Biochemist: The target is a pentapeptide repeat-containing protein from Rhodobacterales: MYAIPLVATLLLAAQNASADPNAEIRMLGNCADCAITGEDYSDRPLMGLDLSNADVSDVDFSNTSMSVAVLDGARLNGVNFDGADLRGATFVNARLSNVSFAGADLTGAVFEGAVLVDSDLSAARLCKTQLPDDAMANDGCGEN

The starting minibinder is: MLSEKEKEEVEQLMDIKAESMADLLENGIPGVDPEDEELQEKVLEEMIDKHVKTLPIPKEDQEYYKEELKREIERRRR

Computed backbone of the complex, before any changes:
């Protein structure tokens, strides 16, 4: 019995959750629909990284360069962005639980429709930052 | 149709994205030859497409904002 069509279909669906997602965590990497757990990516250049619709749990992105990263629709649980450069990054419709942004730069970041649980944005730089309620935060524009 | 306040907010987001994308290209992408103009253009177009789709704008305006973002990135790289 040869089930290539069914097995191939399952393998194609599983490619959204890369067998080695660590290889996709790079500048301009495509990790859309990935599942990442328990990794330390601190201090990495990750500008333009696409994590759209990814499942990210217990991951350290502290002090990364993640400007213009895409996290739309991502599910983030226990993720550390402390000190990260997130200028222009987008979190549209993302779900954030226990995510830290202490010292992060969220200038121009977009959180439209995002759901934040135990995730405090006030510890980050908020300049031209679109909040989940569609308000624009500018409290941090004079710093730096 | 966007209100005047919404247009201003979109333009502020566009400025931040253009600055960040220009910085990305100026700093160099690991594994990408800075003189490979065709690859850099492809990377830039993919970036622009992803980010314009997240803007709070009508779909019919997306092509306009793609061209505007591309134009602003090029101006900042000089």
């Amino acid at each position: 019995m040869y089930a290539i069509p069914l097995v191939a279909t399952l393998l194609l669906a599983a490619q959204n959750a890369s067998a080695d997602p660590n290889a996709e965590i790079r500048m301009l990497g495509n990790c859309a629909d990935c599942a990442i757990t328990g990794e330390d990516y601190s201090d990495r250049p990750l500008m333009g990284l696409d994590l759209s619709n990814a499942d990210v749990s217990d991951v350290d992105f502290s002090n990364t360069s993640m400007s213009v990263a895409v996290l739309d629709g991502a599910r983030l649980n226990g993720v550390n962005f402390d000190g990260a450069d997130l200028r222009g990054a987008t979190f549209v419709n993302a779900r954030l639980s226990n995510v830290s942004f202490a010292g992060a730069d969220l200038t121009g970041a977009v959180f439209e429709g995002a759901v934040l649980v135990d995730s405090d944005l006030s510890a980050a730089r908020l300049c031209k930052t679109q909040l989940p309620d569609d308000a624009m935060a500018n409290d941090g524009c004079g710093e730096n | 149709m966007l209100s005047e306040k919404e247009k201003e907010e979109v333009e502020q987001l566009m400025d931040i994205k253009a600055e960040s994308m220009a910085d990305l290209l100026e700093n160099g992408i690991p594994g990408v030859d800075p003189e490979d103009e065709e690859l850099q253009e492809k990377v830039l177009e993919e970036m622009i497409d992803k980010h314009v789709k997240t803007l709070p704008i009508p779909k019919e305006d997306q092509e306009y904002y793609k061209e505007e973002l591309k134009r602003e990135i090029e101006r900042r790289r000089r």

Structural biologist: Every structure and outcome here is computed, not measured.

Biochemist: The first step is I16M and I29V, in the binder's helix 1 and following loop, with V43N in helix 2. The start has no reliable pose, so their contacts are unknown. Would ordering this give me a better binder?

Structural biologist: No, a predicted equivalent. M16 rests on target T107, N43 grazes target L28 and N30, and V29 finds no lasting partner. The start remains the parent.

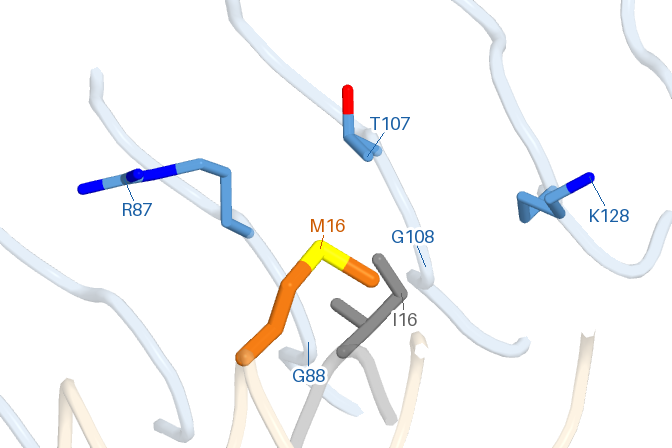
I16M near target T107, G108 and K128, with old side chains gray, new ones orange and target residues blue. In every panel, a dashed line is a polar contact in that particular model; the description keeps to bonds found in a majority of the models.

Biochemist: Do K17E and M21I in helix 1, with M47Q in helix 2, gain or lose affinity?

Structural biologist: They lose predicted affinity. No credible pose emerges to explain why.

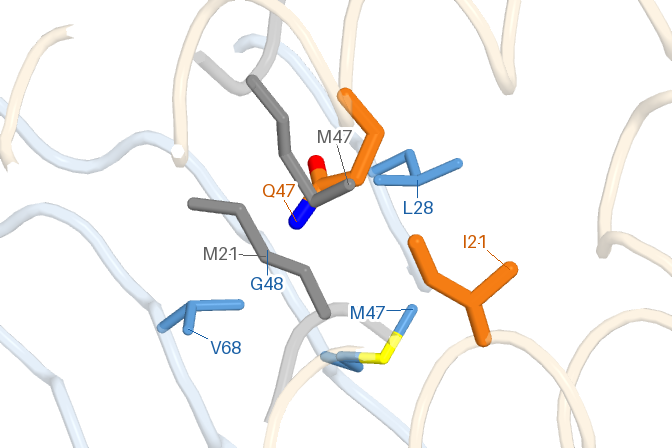
M47Q and M21I near target L28, M47, G48 and V68.

Biochemist: What is replacing a lysine in each of those helices, K17F and K50V, likely to do?

Structural biologist: Likely diminish binding. The added hydrophobic groups produce no dependable pose.

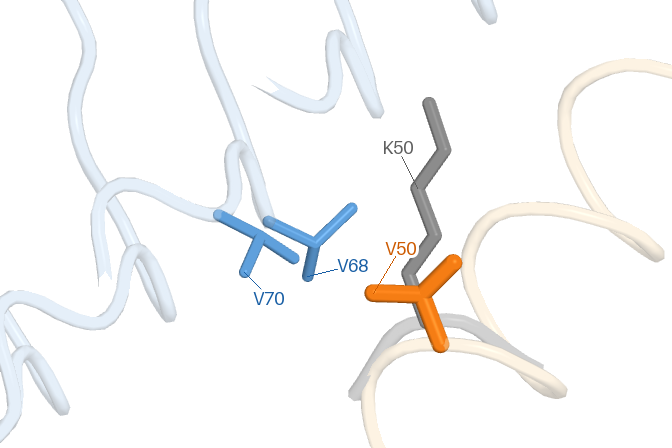
K50V near target V68 and V70, with the old binder superimposed on the new pose.

Biochemist: Should I expect S20E in helix 1 and H51M in helix 2 to change binding?

Structural biologist: Yes, for the worse, by prediction. The placement stays uncertain, so I can't blame either.

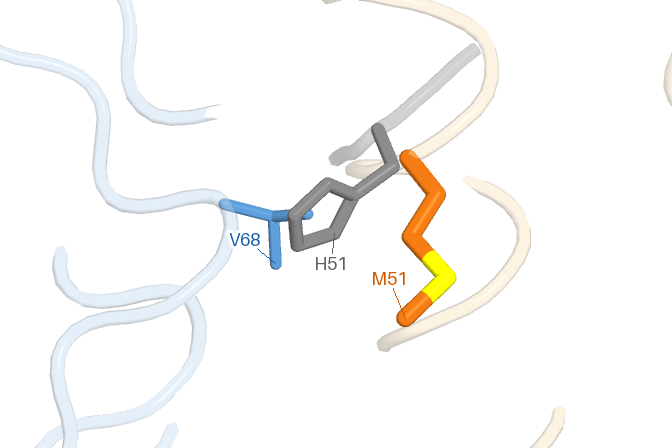
H51M near target V68, with the old binder superimposed.

Biochemist: Is Q12N with L24K, both in helix 1, better, worse or the same?

Structural biologist: Predicted worse. Lysine puts charge where a hydrophobic group was, but without a trustworthy pose that explanation is a guess.

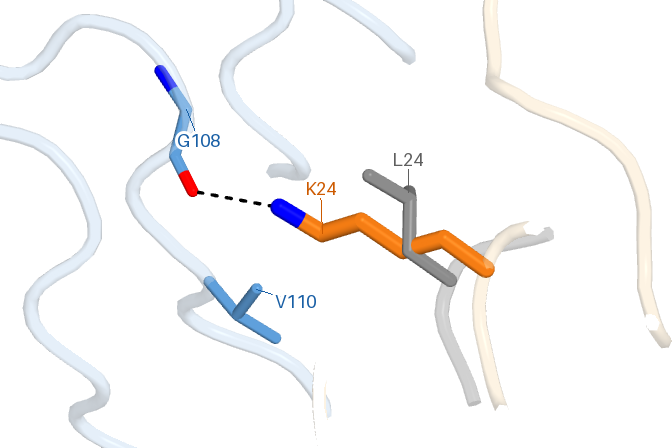
L24K near target G108 and V110, with the old binder superimposed.

Biochemist: Would Q12R, plus I29L and P30A in the loop, give me a better binder?

Structural biologist: No, a roughly equivalent one in the model, still without a settled pose. We keep the start.

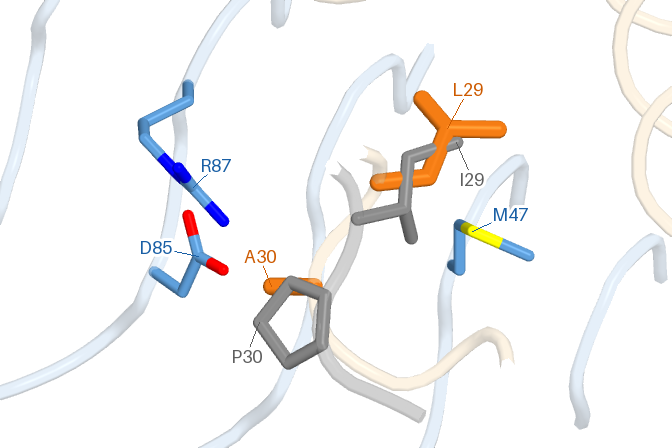
P30A and I29L near target M47, D85 and R87, with the old binder superimposed.

Biochemist: Do E9R and L24M in helix 1, with M47R in helix 2, gain or lose affinity?

Structural biologist: They gain predicted affinity and become the parent. R9 lies against target M136, M24 against target M47, and R47 hydrogen-bonds to the backbone of target G29 and G48. Arginine's guanidinium suits exposed loop carbonyls and may anchor the pose, though the three mutations share the credit.

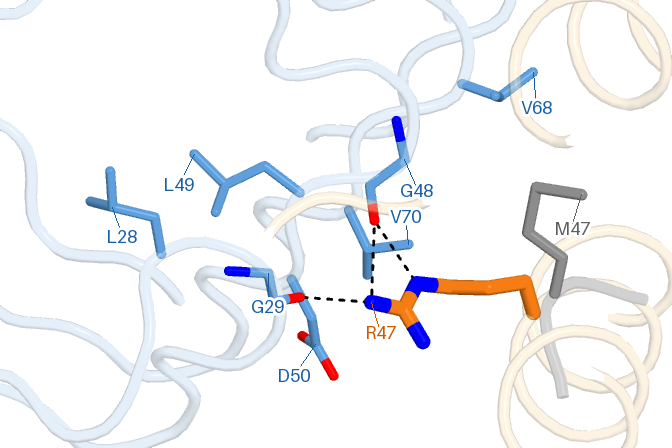
M47R among target L28, G29, G48 and D50.

Biochemist: Binder M21 touches target V68, and R47 makes those backbone bonds. What are M21L and R47K likely to do?

Structural biologist: Likely diminish binding sharply, and the pose becomes unreliable. Lysine keeps the charge but lacks arginine's broad hydrogen-bonding head, which may matter here. Branching at position 21 could also contribute.

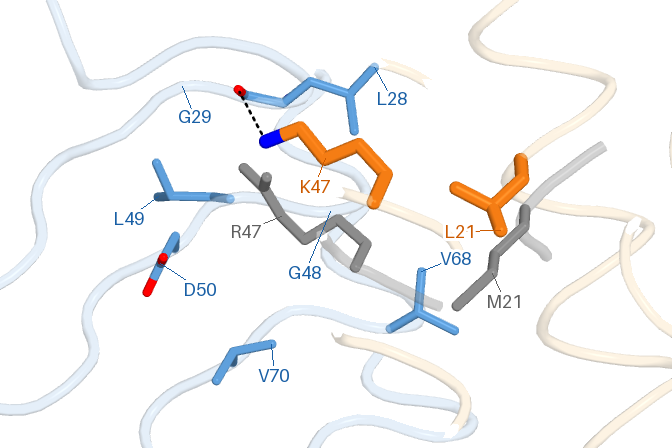
R47K and M21L near target G29, G48 and V68.

Biochemist: L13 in helix 1 touches target G108, while Q62 in helix 3 has no regular partner. Should I expect L13F with Q62E to change binding?

Structural biologist: Yes, for the better, by prediction, and both carry forward. F13 covers target G108, V110 and M136, while E62 stays unengaged. The larger ring probably fills that hydrophobic patch better, although it isn't tested alone.

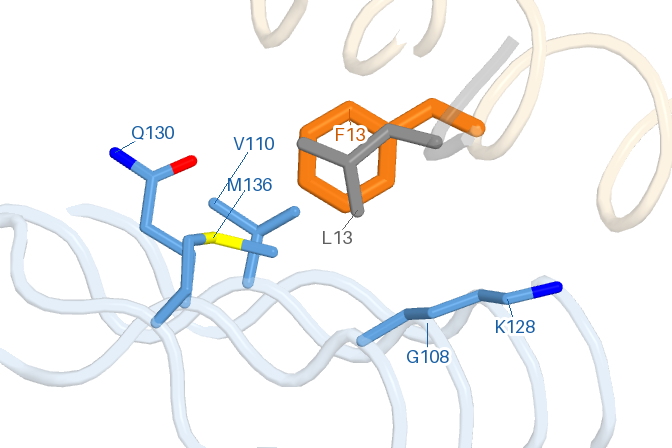
L13F beside target G108, V110 and M136.

Biochemist: Binder Q12 rests against target K128. Is Q12D better, worse or the same?

Structural biologist: Predicted better, making it the parent. D12 keeps that contact and adds a salt bridge to the lysine. The charge pairing apparently outweighs binder K17 losing touch with target V68.

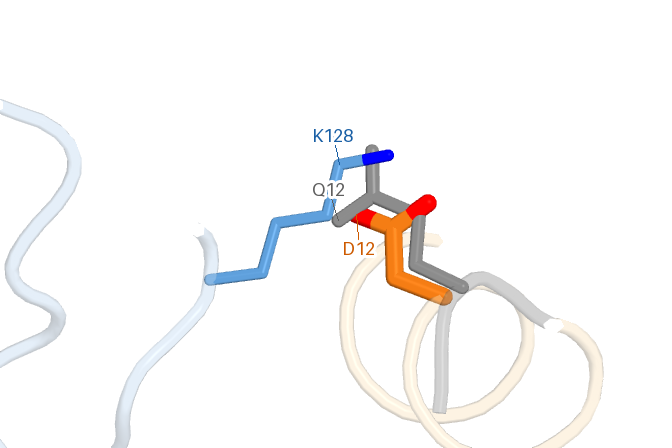
Q12D beside target K128.

Biochemist: L25 in helix 1 makes no persistent target contact. Would L25F give me a better binder?

Structural biologist: No, a far worse one in the model. Yet F25 reaches target L28, binder M24 meets target G48, and the backbone of P30 hydrogen-bonds to target R26. These gains don't explain the loss; perhaps leucine supports the binder's own fold.

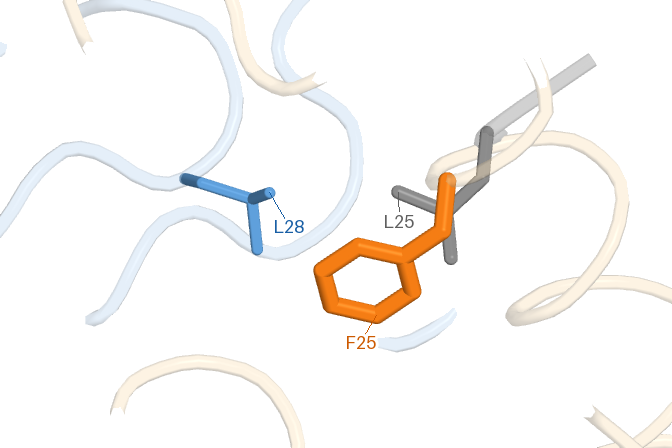
L25F beside target L28.

Biochemist: E19 in helix 1, D33 in the loop and L39 in helix 2 also lack steady partners. Do E19D, D33P and L39E gain or lose affinity?

Structural biologist: Neither; predicted affinity is about unchanged, and the parent stays. Binder K50 gains contact with target D50, but the mutated residues remain off the interface, presumably why they matter little.

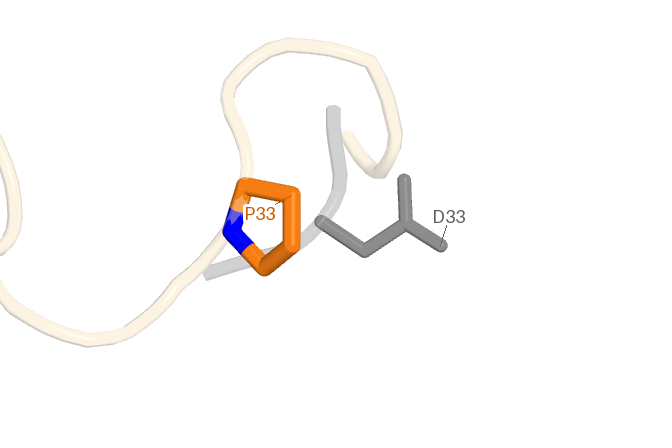
D33P, with no target residue close enough to draw.

Biochemist: Binder K17 hydrogen-bonds to target G88's backbone, and L25 is unengaged. R47 bonds to the backbone of target L28, G29 and G48 and lies against L28, D50 and V70. What are K17I, L25Q and R47L likely to do?

Structural biologist: Likely diminish binding greatly. I17 touches target V68 and G88, L47 touches target L28 and M47, and Q25 has no steady partner. The binder shifts, and D12 loses its salt bridge. Aliphatic side chains cannot replace those hydrogen bonds, a plausible cause, though Q25 may hurt too.

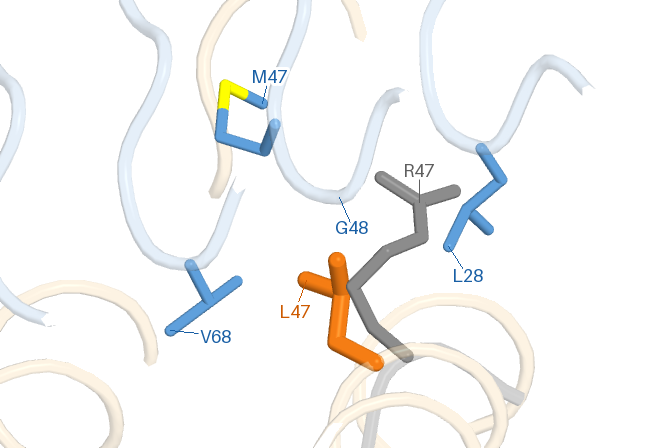
R47L near target L28, M47, G48 and V68, with the old binder superimposed.

Biochemist: Binder S20 only brushes target S67, V68 and R87, and D33 is unengaged. Should I expect S20F with D33P to change binding?

Structural biologist: Yes, much for the worse, by prediction. F20 presses on those same residues, but binder I16 loses target T107, and R47 stops leaning on target D50. D33P was tolerated earlier, so I suspect the ring wedges the surfaces apart.

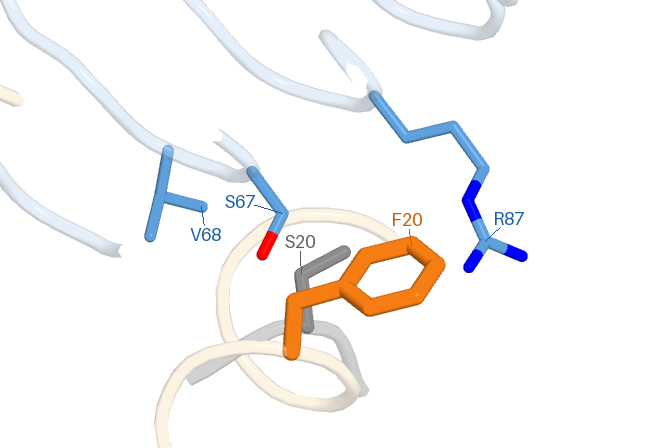
S20F facing target S67, V68 and R87.

Biochemist: Binder E46 sits near the like-charged target D50. Is S20F, D33P and E46D together better, worse or the same as the parent?

Structural biologist: Predicted far worse. D46 leaves the like charges close, and F20 meets the same residues. Binder R9 gains a salt bridge to target E112 and a hydrogen bond to Q130, but F13 leaves its patch, again suggesting crowding.

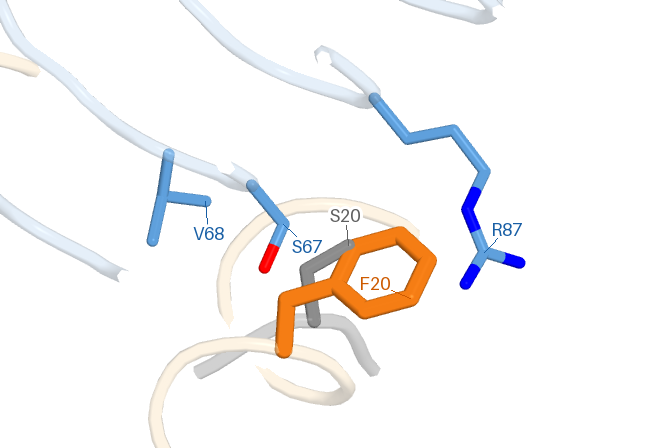
S20F against target S67, V68 and R87.

Biochemist: Would S20F with L39E, replacing that lightly touching serine and the unengaged leucine, give me a better binder?

Structural biologist: No, a far worse predicted binder, with no reliable pose. L39E was also tolerated before, leaving phenylalanine the common suspect.

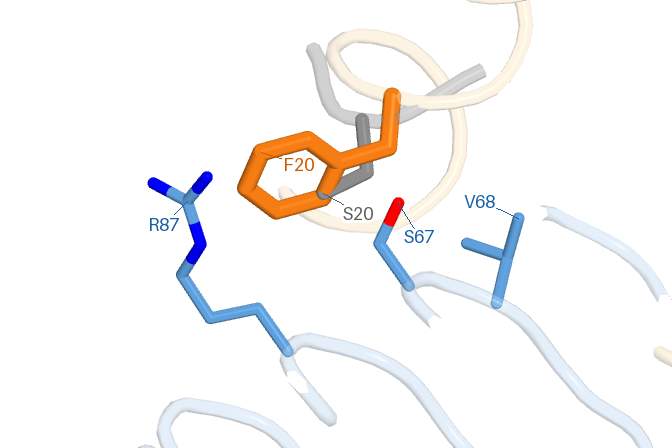
S20F near target S67, V68 and R87.

Biochemist: Do D12H, S20L and R47W gain or lose affinity? They replace the salt bridge to target K128, the small serine and the backbone-binding arginine.

Structural biologist: They lose a great deal of predicted affinity. H12 touches target G108 and bonds to K128's backbone, L20 meets target R87, and W47 lies on target L28 and V68. The pose shifts: binder K5 pairs with target E112 and D134, while R9 and F13 lose packing. Lost polar anchors and added bulk could both be responsible.

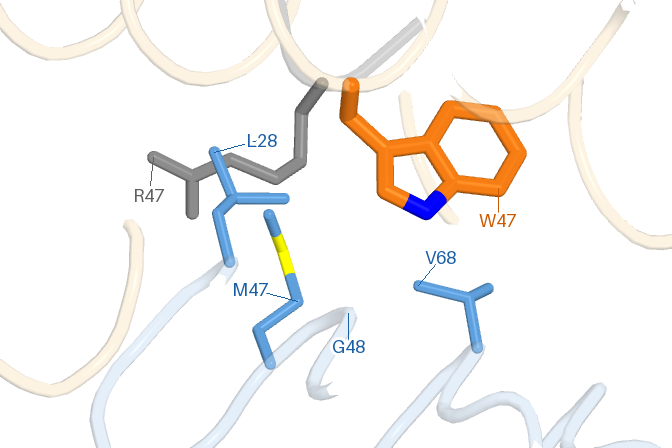
R47W near target L28, M47, G48 and V68, with the old binder superimposed.

Biochemist: Which design is best overall?

Structural biologist: The one carrying E9R, Q12D, L13F, L24M, M47R and Q62E, predicted to bind far better than the start, with a confident interface: MLSEKEKERVEDFMDIKAESMADMLENGIPGVDPEDEELQEKVLEERIDKHVKTLPIPKEDEEYYKEELKREIERRRR

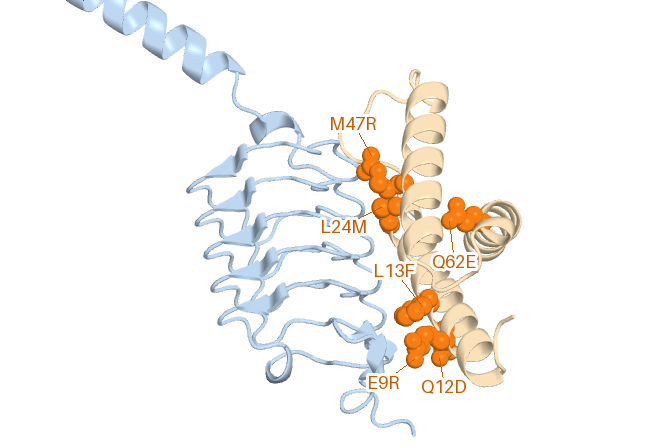
The final complex, with the target pale blue, the binder pale orange and side chains that differ from the start as orange spheres.

Biochemist: So what does this target want?

Structural biologist: In helix 1, the predictions favor an acidic residue at 12 facing target K128, the one gain isolated by a single mutation, and an aromatic at 13 over target G108, V110, Q130 and M136. Binder R9 adds packing on target M136, and K17 bonds to target G88's backbone. Hydrophobic I16, M21 and M24 cover target T107, V68 and the M27, L28 and M47 patch, respectively.

In helix 2, they favor arginine at 47 for the backbone of target L28, G29 and G48. Binder K50 pairs with target D50, H51 bonds to target V68's backbone, and T54 rests on target T90 and V92.

They argue against bulk at binder position 20, phenylalanine at 25 and replacing R47, although that arginine is never changed alone. Extra contacts offer little when they come at the expense of these anchors.